Side-chain changes in a minibinder for bacterial MutT

The target is a bacterial mutator MutT protein: MNKIIVASGPVIIEDGKTLLNISGKDNFWKFCGGRVEENETLQQTATREVKEEMGLEIEIINPTPFLLHTAKETAEGDIDVILVHYLAKRIGEIFPGEDIREWKWIPISELAELEKNGELAPNIIPTLKHFHII

The starting design is a 75-residue minibinder: QVEERKMHPTPEKYAAIAKKYGPQVAEEFRQLAEAGNHKTLVHRVEEGPEELDVDELISQAQADLLRLMKEQAAQ

Here is the predicted structure of the unmutated complex.
Amino acid sequence: MNKIIVASGPVIIEDGKTLLNISGKDNFWKFCGGRVEENETLQQTATREVKEEMGLEIEIINPTPFLLHTAKETAEGDIDVILVHYLAKRIGEIFPGEDIREWKWIPISELAELEKNGELAPNIIPTLKHFHII
Amino acid sequence: QVEERKMHPTPEKYAAIAKKYGPQVAEEFRQLAEAGNHKTLVHRVEEGPEELDVDELISQAQADLLRLMKEQAAQ
């Protein structure tokens, strides 16, 4: 049986750093974001998720996001995970939610080494390249 | 095992997104794919993974891809 999961969140850049977190059982840094809920737009999901995860409001800078599609092909069907991220500006101070184990402003210059070490979600560098930040 | 594809969604995938998330989300996906504002990474496994709840599928997909990319780079 095929499964399709769509998630959305913001990309926030300040002073040459990007806001990343670690949640649940993951051992890698990722953007804020989560699954689209019933009757939500992609932008509404991004706004809701960063508020839930980091206590922030956001202003979406560019209404055109970047989409990374991961397709896992199995003998029993495809699992499609679609991650959609909007470049955004934070409003307010960070107050992490209960599921966030760590959060950090990570220098963009450190991202390549984190990816090489298996500590960075695979959509981060392609997304930053799309927005010409890298 | 990990390959990048330029992959347009099939009609079946558009319909599945529209059914699950609504027609507006499906149309946004279509527009992004047609505009080239996307990247698609595909990986294959011989066995299906253990059944995960829906909330863990995103994390598992990223973890699987990261592990496979690291293994592929080490060769």
């Amino acid at each position: 049986m095929n499964k399709i999961i769509v998630a959305s969140g913001p990309v926030i850049i300040e002073d040459g750093k990007t806001l990343l977190n670690i949640s649940g059982k993951d051992n890698f840094w990722k953007f804020c974001g989560g699954r689209v809920e019933e009757n939500e737009t992609l932008q509404q999901t991004a706004t809701r998720e960063v508020k839930e995860e980091m206590g922030l409001e956001i202003e979406i800078i560019n209404p055109t996001p970047f989409l990374l599609h991961t397709a896992k092909e199995t003998a029993e069907g495809d699992i499609d995970v679609i991650l959609v991220h909007y470049l955004a500006k934070r409003i307010g101070e960070i107050f992490p939610g209960e599921d966030i184990r760590e959060w950090k402003w990570i220098p963009i210059s450190e991202l390549a080494e984190l990816e090489k070490n298996g500590e960075l979600a695979p959509n981060i560098i392609p997304t930053l390249k799309h927005f010409h930040i890298i | 095992q990990v390959e990048e594809r330029k992959m347009h969604p099939t009609p079946e995938k558009y319909a599945a997104i529209a059914k699950k998330y609504g027609p507006q989300v499906a149309e946004e996906f279509r527009q992004l794919a047609e505009a080239g504002n996307h990247k698609t990474l595909v990986h294959r496994v011989e066995e299906g993974p253990e059944e995960l709840d829906v909330d863990e599928l995103i994390s598992q997909a990223q973890a699987d891809l990261l592990r496979l990319m690291k293994e592929q780079a080490a060769q």

The site centres on an exposed target strand running from F66 to T74, which pairs with the binder's own strand through backbone hydrogen bonds. The binder's first two helices cover a largely nonpolar patch that includes target I4, V6, V36, L42 and L67. Its third helix runs from target I5 and R35, past K72, to the loops carrying F28 and P122.

All the structures and binding outcomes here come from a structure prediction model, not from experiments. Each candidate is made from the baseline, the best design so far, and ranked against it. Mutations always refer to the binder.

1. F29I greatly improves predicted binding and becomes the baseline. On the second helix, phenylalanine rests against target L67 and I82. Isoleucine keeps both and also reaches target V6, so a compact, branched side chain seems to fit this nonpolar patch better than a flat ring. The binder's strand also gains hydrogen bonds to target H69 and A71.

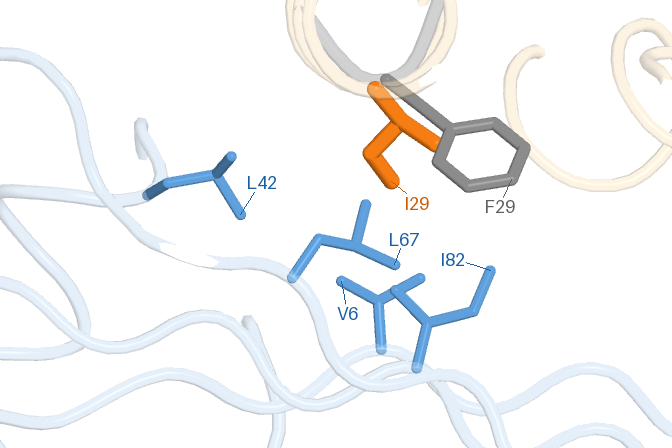
F29I, with the old side chain in gray, the new one in orange, and target V6, L42, L67 and I82 in blue. Here and below, any dashes link polar atoms that lie close in one sampled model; only those that persist from model to model count as bonds in the text.

2. H43M with D64E ranks lower, and the baseline stays. Methionine keeps the strand pairing and the contact with target K72, but loses histidine's additional hydrogen bond to the backbone of target A71. On the third helix, glutamate preserves aspartate's salt bridge to target K72 and lies against that lysine. The lost hydrogen bond may matter, but the two mutations cannot be judged separately.

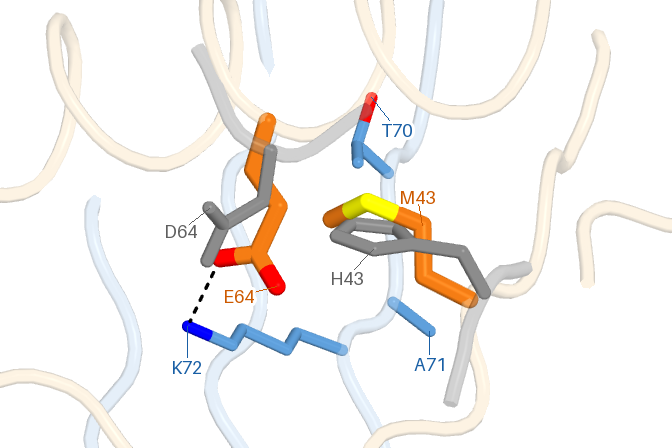
H43M and D64E beside target T70, A71 and K72.

3. K70H reduces predicted binding and is dropped. Near the end of the third helix, lysine lies against target N117, whereas histidine makes a hydrogen bond to the backbone of target K116. The long, flexible lysine may suit this edge of the site better, since an exposed hydrogen bond has to compete with water.

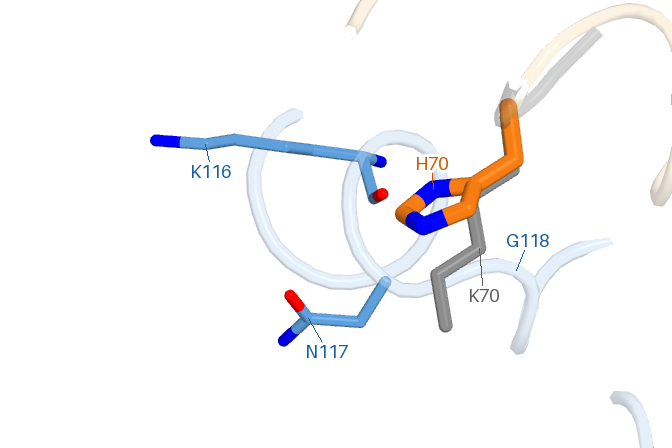
K70H near target K116, N117 and G118.

4. With L65Y, the candidate ranks far lower. Leucine on the third helix touches target T70 and P122, while tyrosine keeps only P122. The salt bridge from binder D55 to target R35 also disappears, as do side-chain hydrogen bonds from the binder's strand. The larger ring probably fits poorly here and shifts the helix.

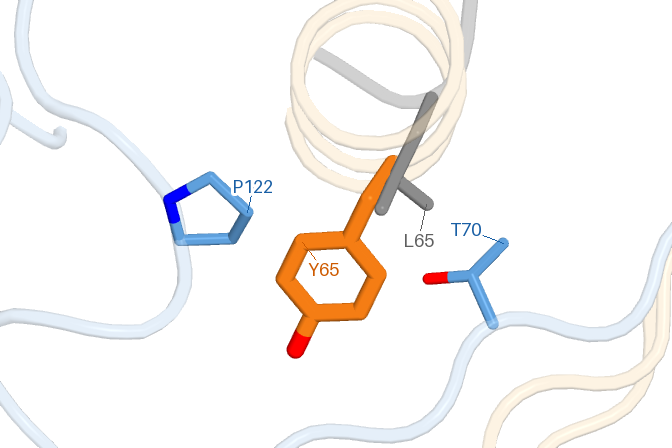
L65Y with target T70 and P122.

5. K39E sharply reduces predicted binding. In the binder's strand, lysine stretches across target F66, L68 and P126. Glutamate keeps the backbone pairing but loses L68. Lysine's long hydrocarbon stem plausibly serves as a nonpolar surface, while glutamate brings a negative charge close to these greasy residues.

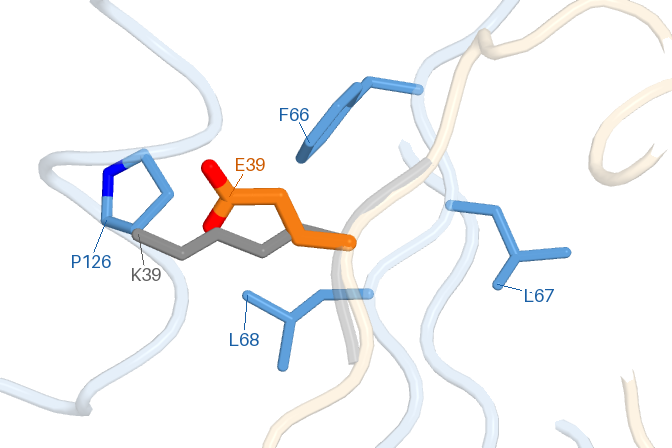
K39E among target F66, L67, L68 and P126.

6. H38V ranks below the baseline. Both side chains touch target L67 from the start of the binder's strand, so the local contacts do not explain the result. Changes elsewhere may contribute: binder Q62 loses a hydrogen bond to target T70, and binder K20 comes close to the similarly charged target R35.

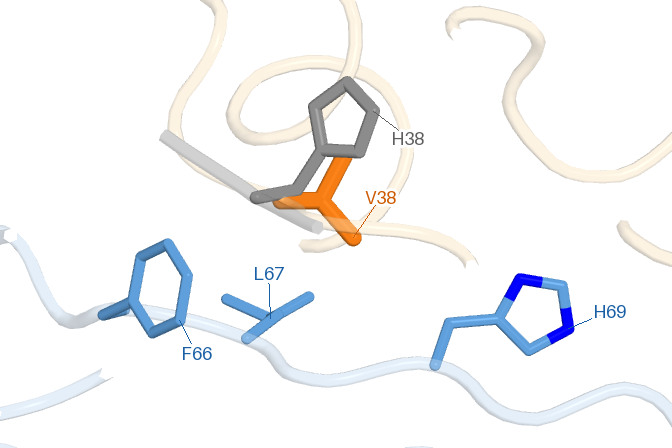
H38V beside target F66, L67 and H69.

7. V25E together with E56M ranks far lower, and the model cannot place this binder reliably. In the baseline, V25 on the second helix only grazes target V6, V36, E40 and L42, while E56 on the third forms a salt bridge with target K25. A glutamate at 25 would face a mostly nonpolar patch with an acidic neighbour, and methionine at 56 cannot make the salt bridge. Either or both could account for the drop.

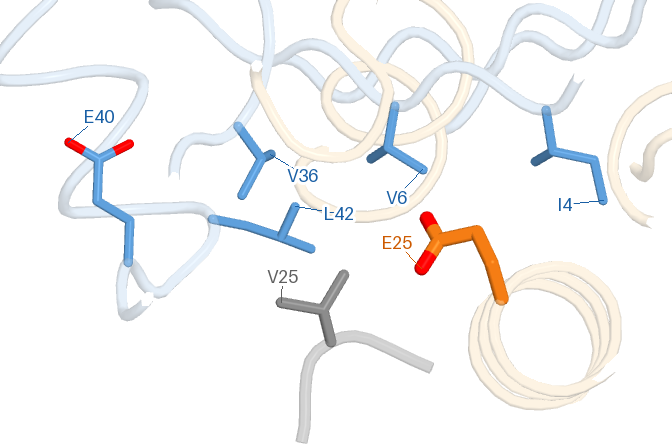
V25E, with the variant laid onto the earlier design's pose, near target I4, V6, V36, E40 and L42.

8. Predicted binding is greatly reduced by L66T. Leucine on the third helix nestles among target F28, L120 and P122. Threonine gives up that packing for a contact with target G118 and a hydrogen bond to the L120 backbone, and binder D55 loses its salt bridge to target R35. One possible reading is that the polar hydroxyl draws the helix into a less favorable position.

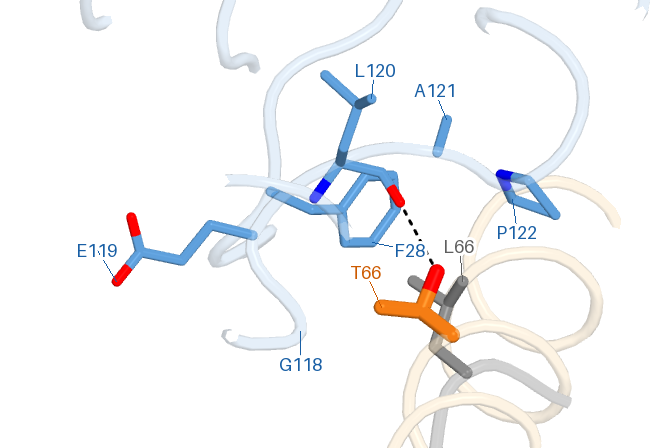
L66T with target F28 and the loop from G118 to P122.

9. A33Y ranks higher and is carried forward. Alanine on the second helix has no consistent contact with the target. Tyrosine reaches target L67 and forms a hydrogen bond with target H69. It appears to fill unused space, offering a ring to the nonpolar neighbour and a hydroxyl to the polar one, although binder T40 loses its own hydrogen bond to that histidine.

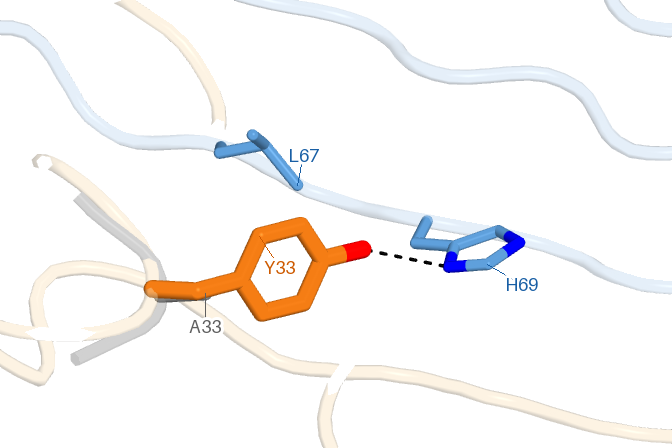
A33Y beside target L67 and H69.

10. V54D leaves predicted binding essentially unchanged and is not kept. Valine, early in the third helix, lightly brushes target K3, I5 and R35. Aspartate sits more firmly against I5 and R35 and forms a salt bridge with the arginine. That gain may be offset by the cost of taking a charge out of water, or by the hydrogen bonds lost from binder Y21 and H43.

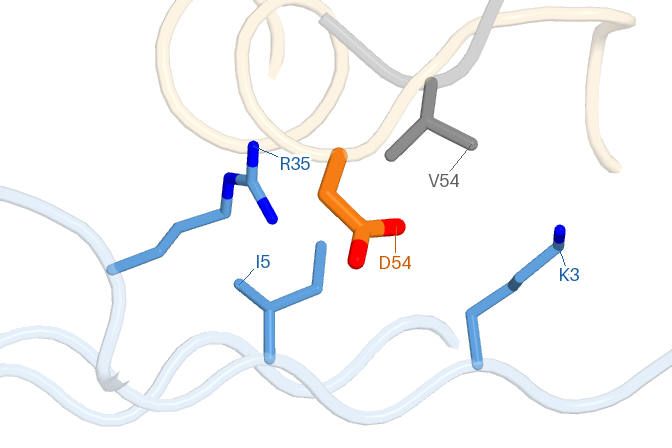
V54D near target K3, I5 and R35.

11. The pair R44D and P49Y ranks far lower. Arginine in the binder's strand forms a salt bridge with target E73, and aspartate puts a like charge there instead. Next door, binder V45 loses its backbone hydrogen bond to the same glutamate. In the following loop, proline only skims target E76, while tyrosine meets target K72 and I79. Repulsion that frays the strand pairing is a likely cause, though the tyrosine may share the blame.

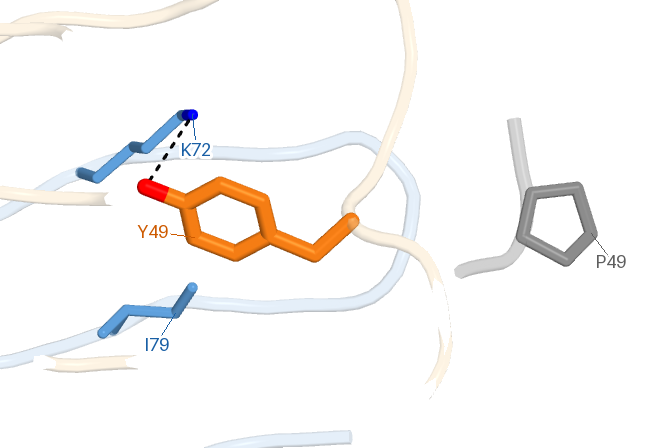
P49Y, with the old binder laid onto the new pose, beside target K72 and I79.

12. Combining K13V and Y21H reduces predicted binding. Both sit on the first helix. Lysine touches target I4 and forms salt bridges with target D78 and D80, whereas valine keeps only a faint contact with I4. Histidine retains tyrosine's packing against target I5, V6 and V36, but swaps a hydrogen bond to the I4 backbone for one to V36. The lost charge pairing is a plausible explanation, but neither mutation is tested alone.

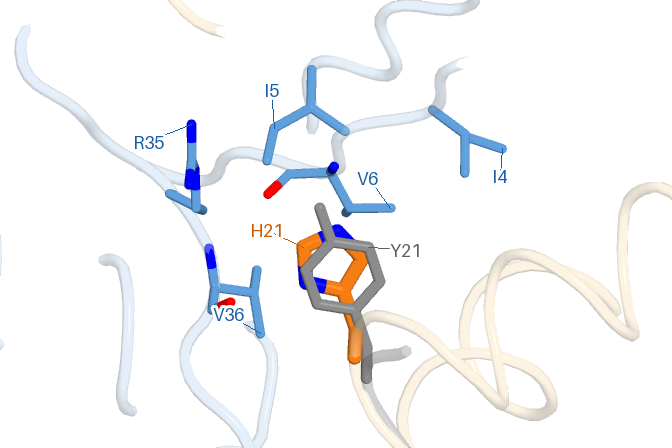
Y21H among target I4, I5, V6, R35 and V36.

13. H43Y with L66I improves predicted binding, and both enter the baseline. Tyrosine lacks histidine's extra hydrogen bond to target A71, but keeps the strand pairing and spreads across target T70 as well as K72. That hydrogen bond, also lost in candidate 2, therefore looks dispensable. Isoleucine holds leucine's contacts with target F28, L120 and P122 and adds G118. Broader packing at either position could explain the gain.

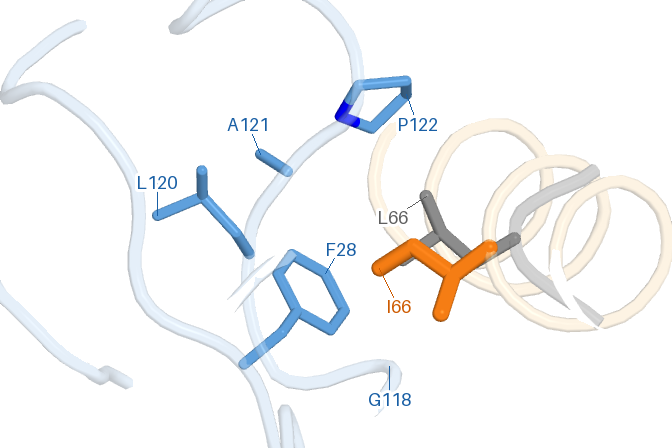
L66I with target F28, G118, L120, A121 and P122.

14. P49E ranks about level with the baseline, so proline stays. This loop position trades a contact with target E76 for a salt bridge to target K72. That lysine already pairs with binder D64, which may be why another acidic partner adds little.

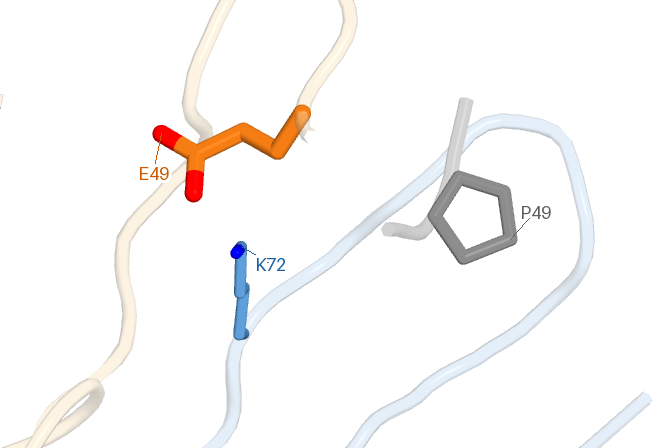
P49E, with the old binder laid onto the new pose, next to target K72.

15. Predicted binding is about the same with K20R, which is not adopted. From the first helix, both lysine and arginine donate a hydrogen bond to the backbone of target I4. Arginine also comes near the positive charge of target R35, with no evident net penalty. The two long, basic side chains seem to do the same job.

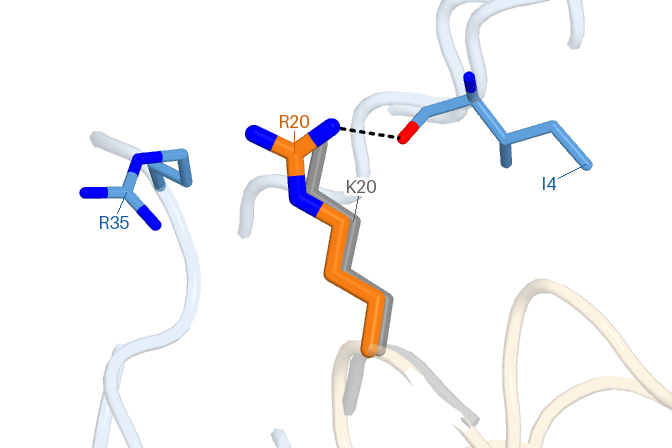
K20R near target I4 and R35.

16. Q62N plus I66A makes no clear difference to the ranking, and the baseline stands. On the third helix, asparagine keeps glutamine's contacts with target F28 and P122 and adds A121. Alanine retains only target G118, while binder A63 now meets target F28. These neighbours may compensate for the smaller side chain. The result also suggests that threonine's trouble at binder position 66 involves more than lost bulk.

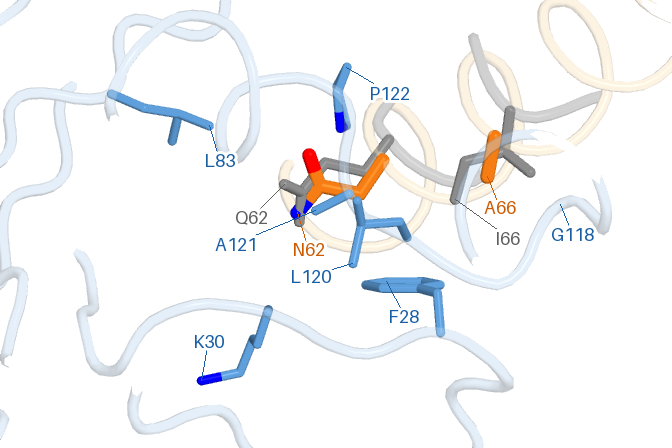
Q62N and I66A among target F28, K30, L83, G118, L120, A121 and P122.

The best design overall is candidate 13, which carries F29I, A33Y, H43Y and L66I. It ranks far higher than the starting design, and its interface is predicted with confidence.

Its sequence is: QVEERKMHPTPEKYAAIAKKYGPQVAEEIRQLYEAGNHKTLVYRVEEGPEELDVDELISQAQADLIRLMKEQAAQ

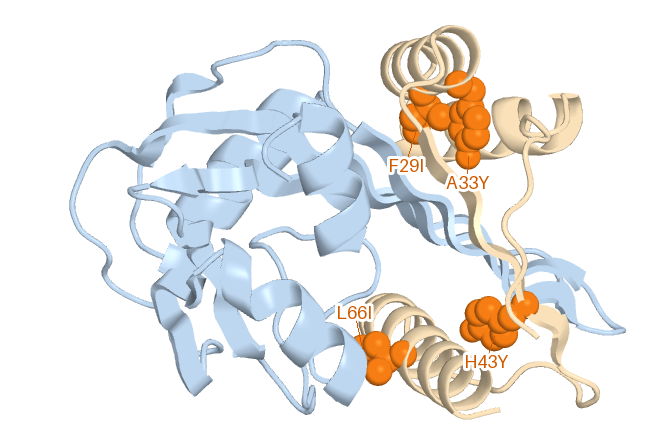
The whole final complex, with the target in pale blue, the binder in pale orange, and side chains that differ from the start as orange spheres.

For this target, the predictions favor a binder whose residues 37 to 45 pair with the target backbone from L67 to E73. Along that stretch they prefer histidine over valine at 38, lysine over glutamate at 39, and a positive charge at 44 facing target E73. Tyrosine at binder position 43 fits against target T70 and K72, though its benefit is seen only together with L66I.

On the binder's first two helices, the favored pattern is a branched nonpolar residue at 29 and a tyrosine at 33 that reaches target L67 and H69. The best design also keeps lysine at 13 opposite target D78 and D80, tyrosine at 21 and valine at 25, while either lysine or arginine serves at 20. On the third helix, leucine at 65 and a nonpolar residue at 66 suit the surface around target P122, with alanine at 66 tolerated alongside Q62N.

The predictions disfavor tyrosine at binder position 65, threonine at 66 and histidine at 70. Acidic residues at 25 and 44 also look risky, although that evidence comes from paired mutations. New salt bridges from positions 49 and 54 leave predicted binding unchanged, so in this series well-fitted packing appears to offer more than added charge pairs.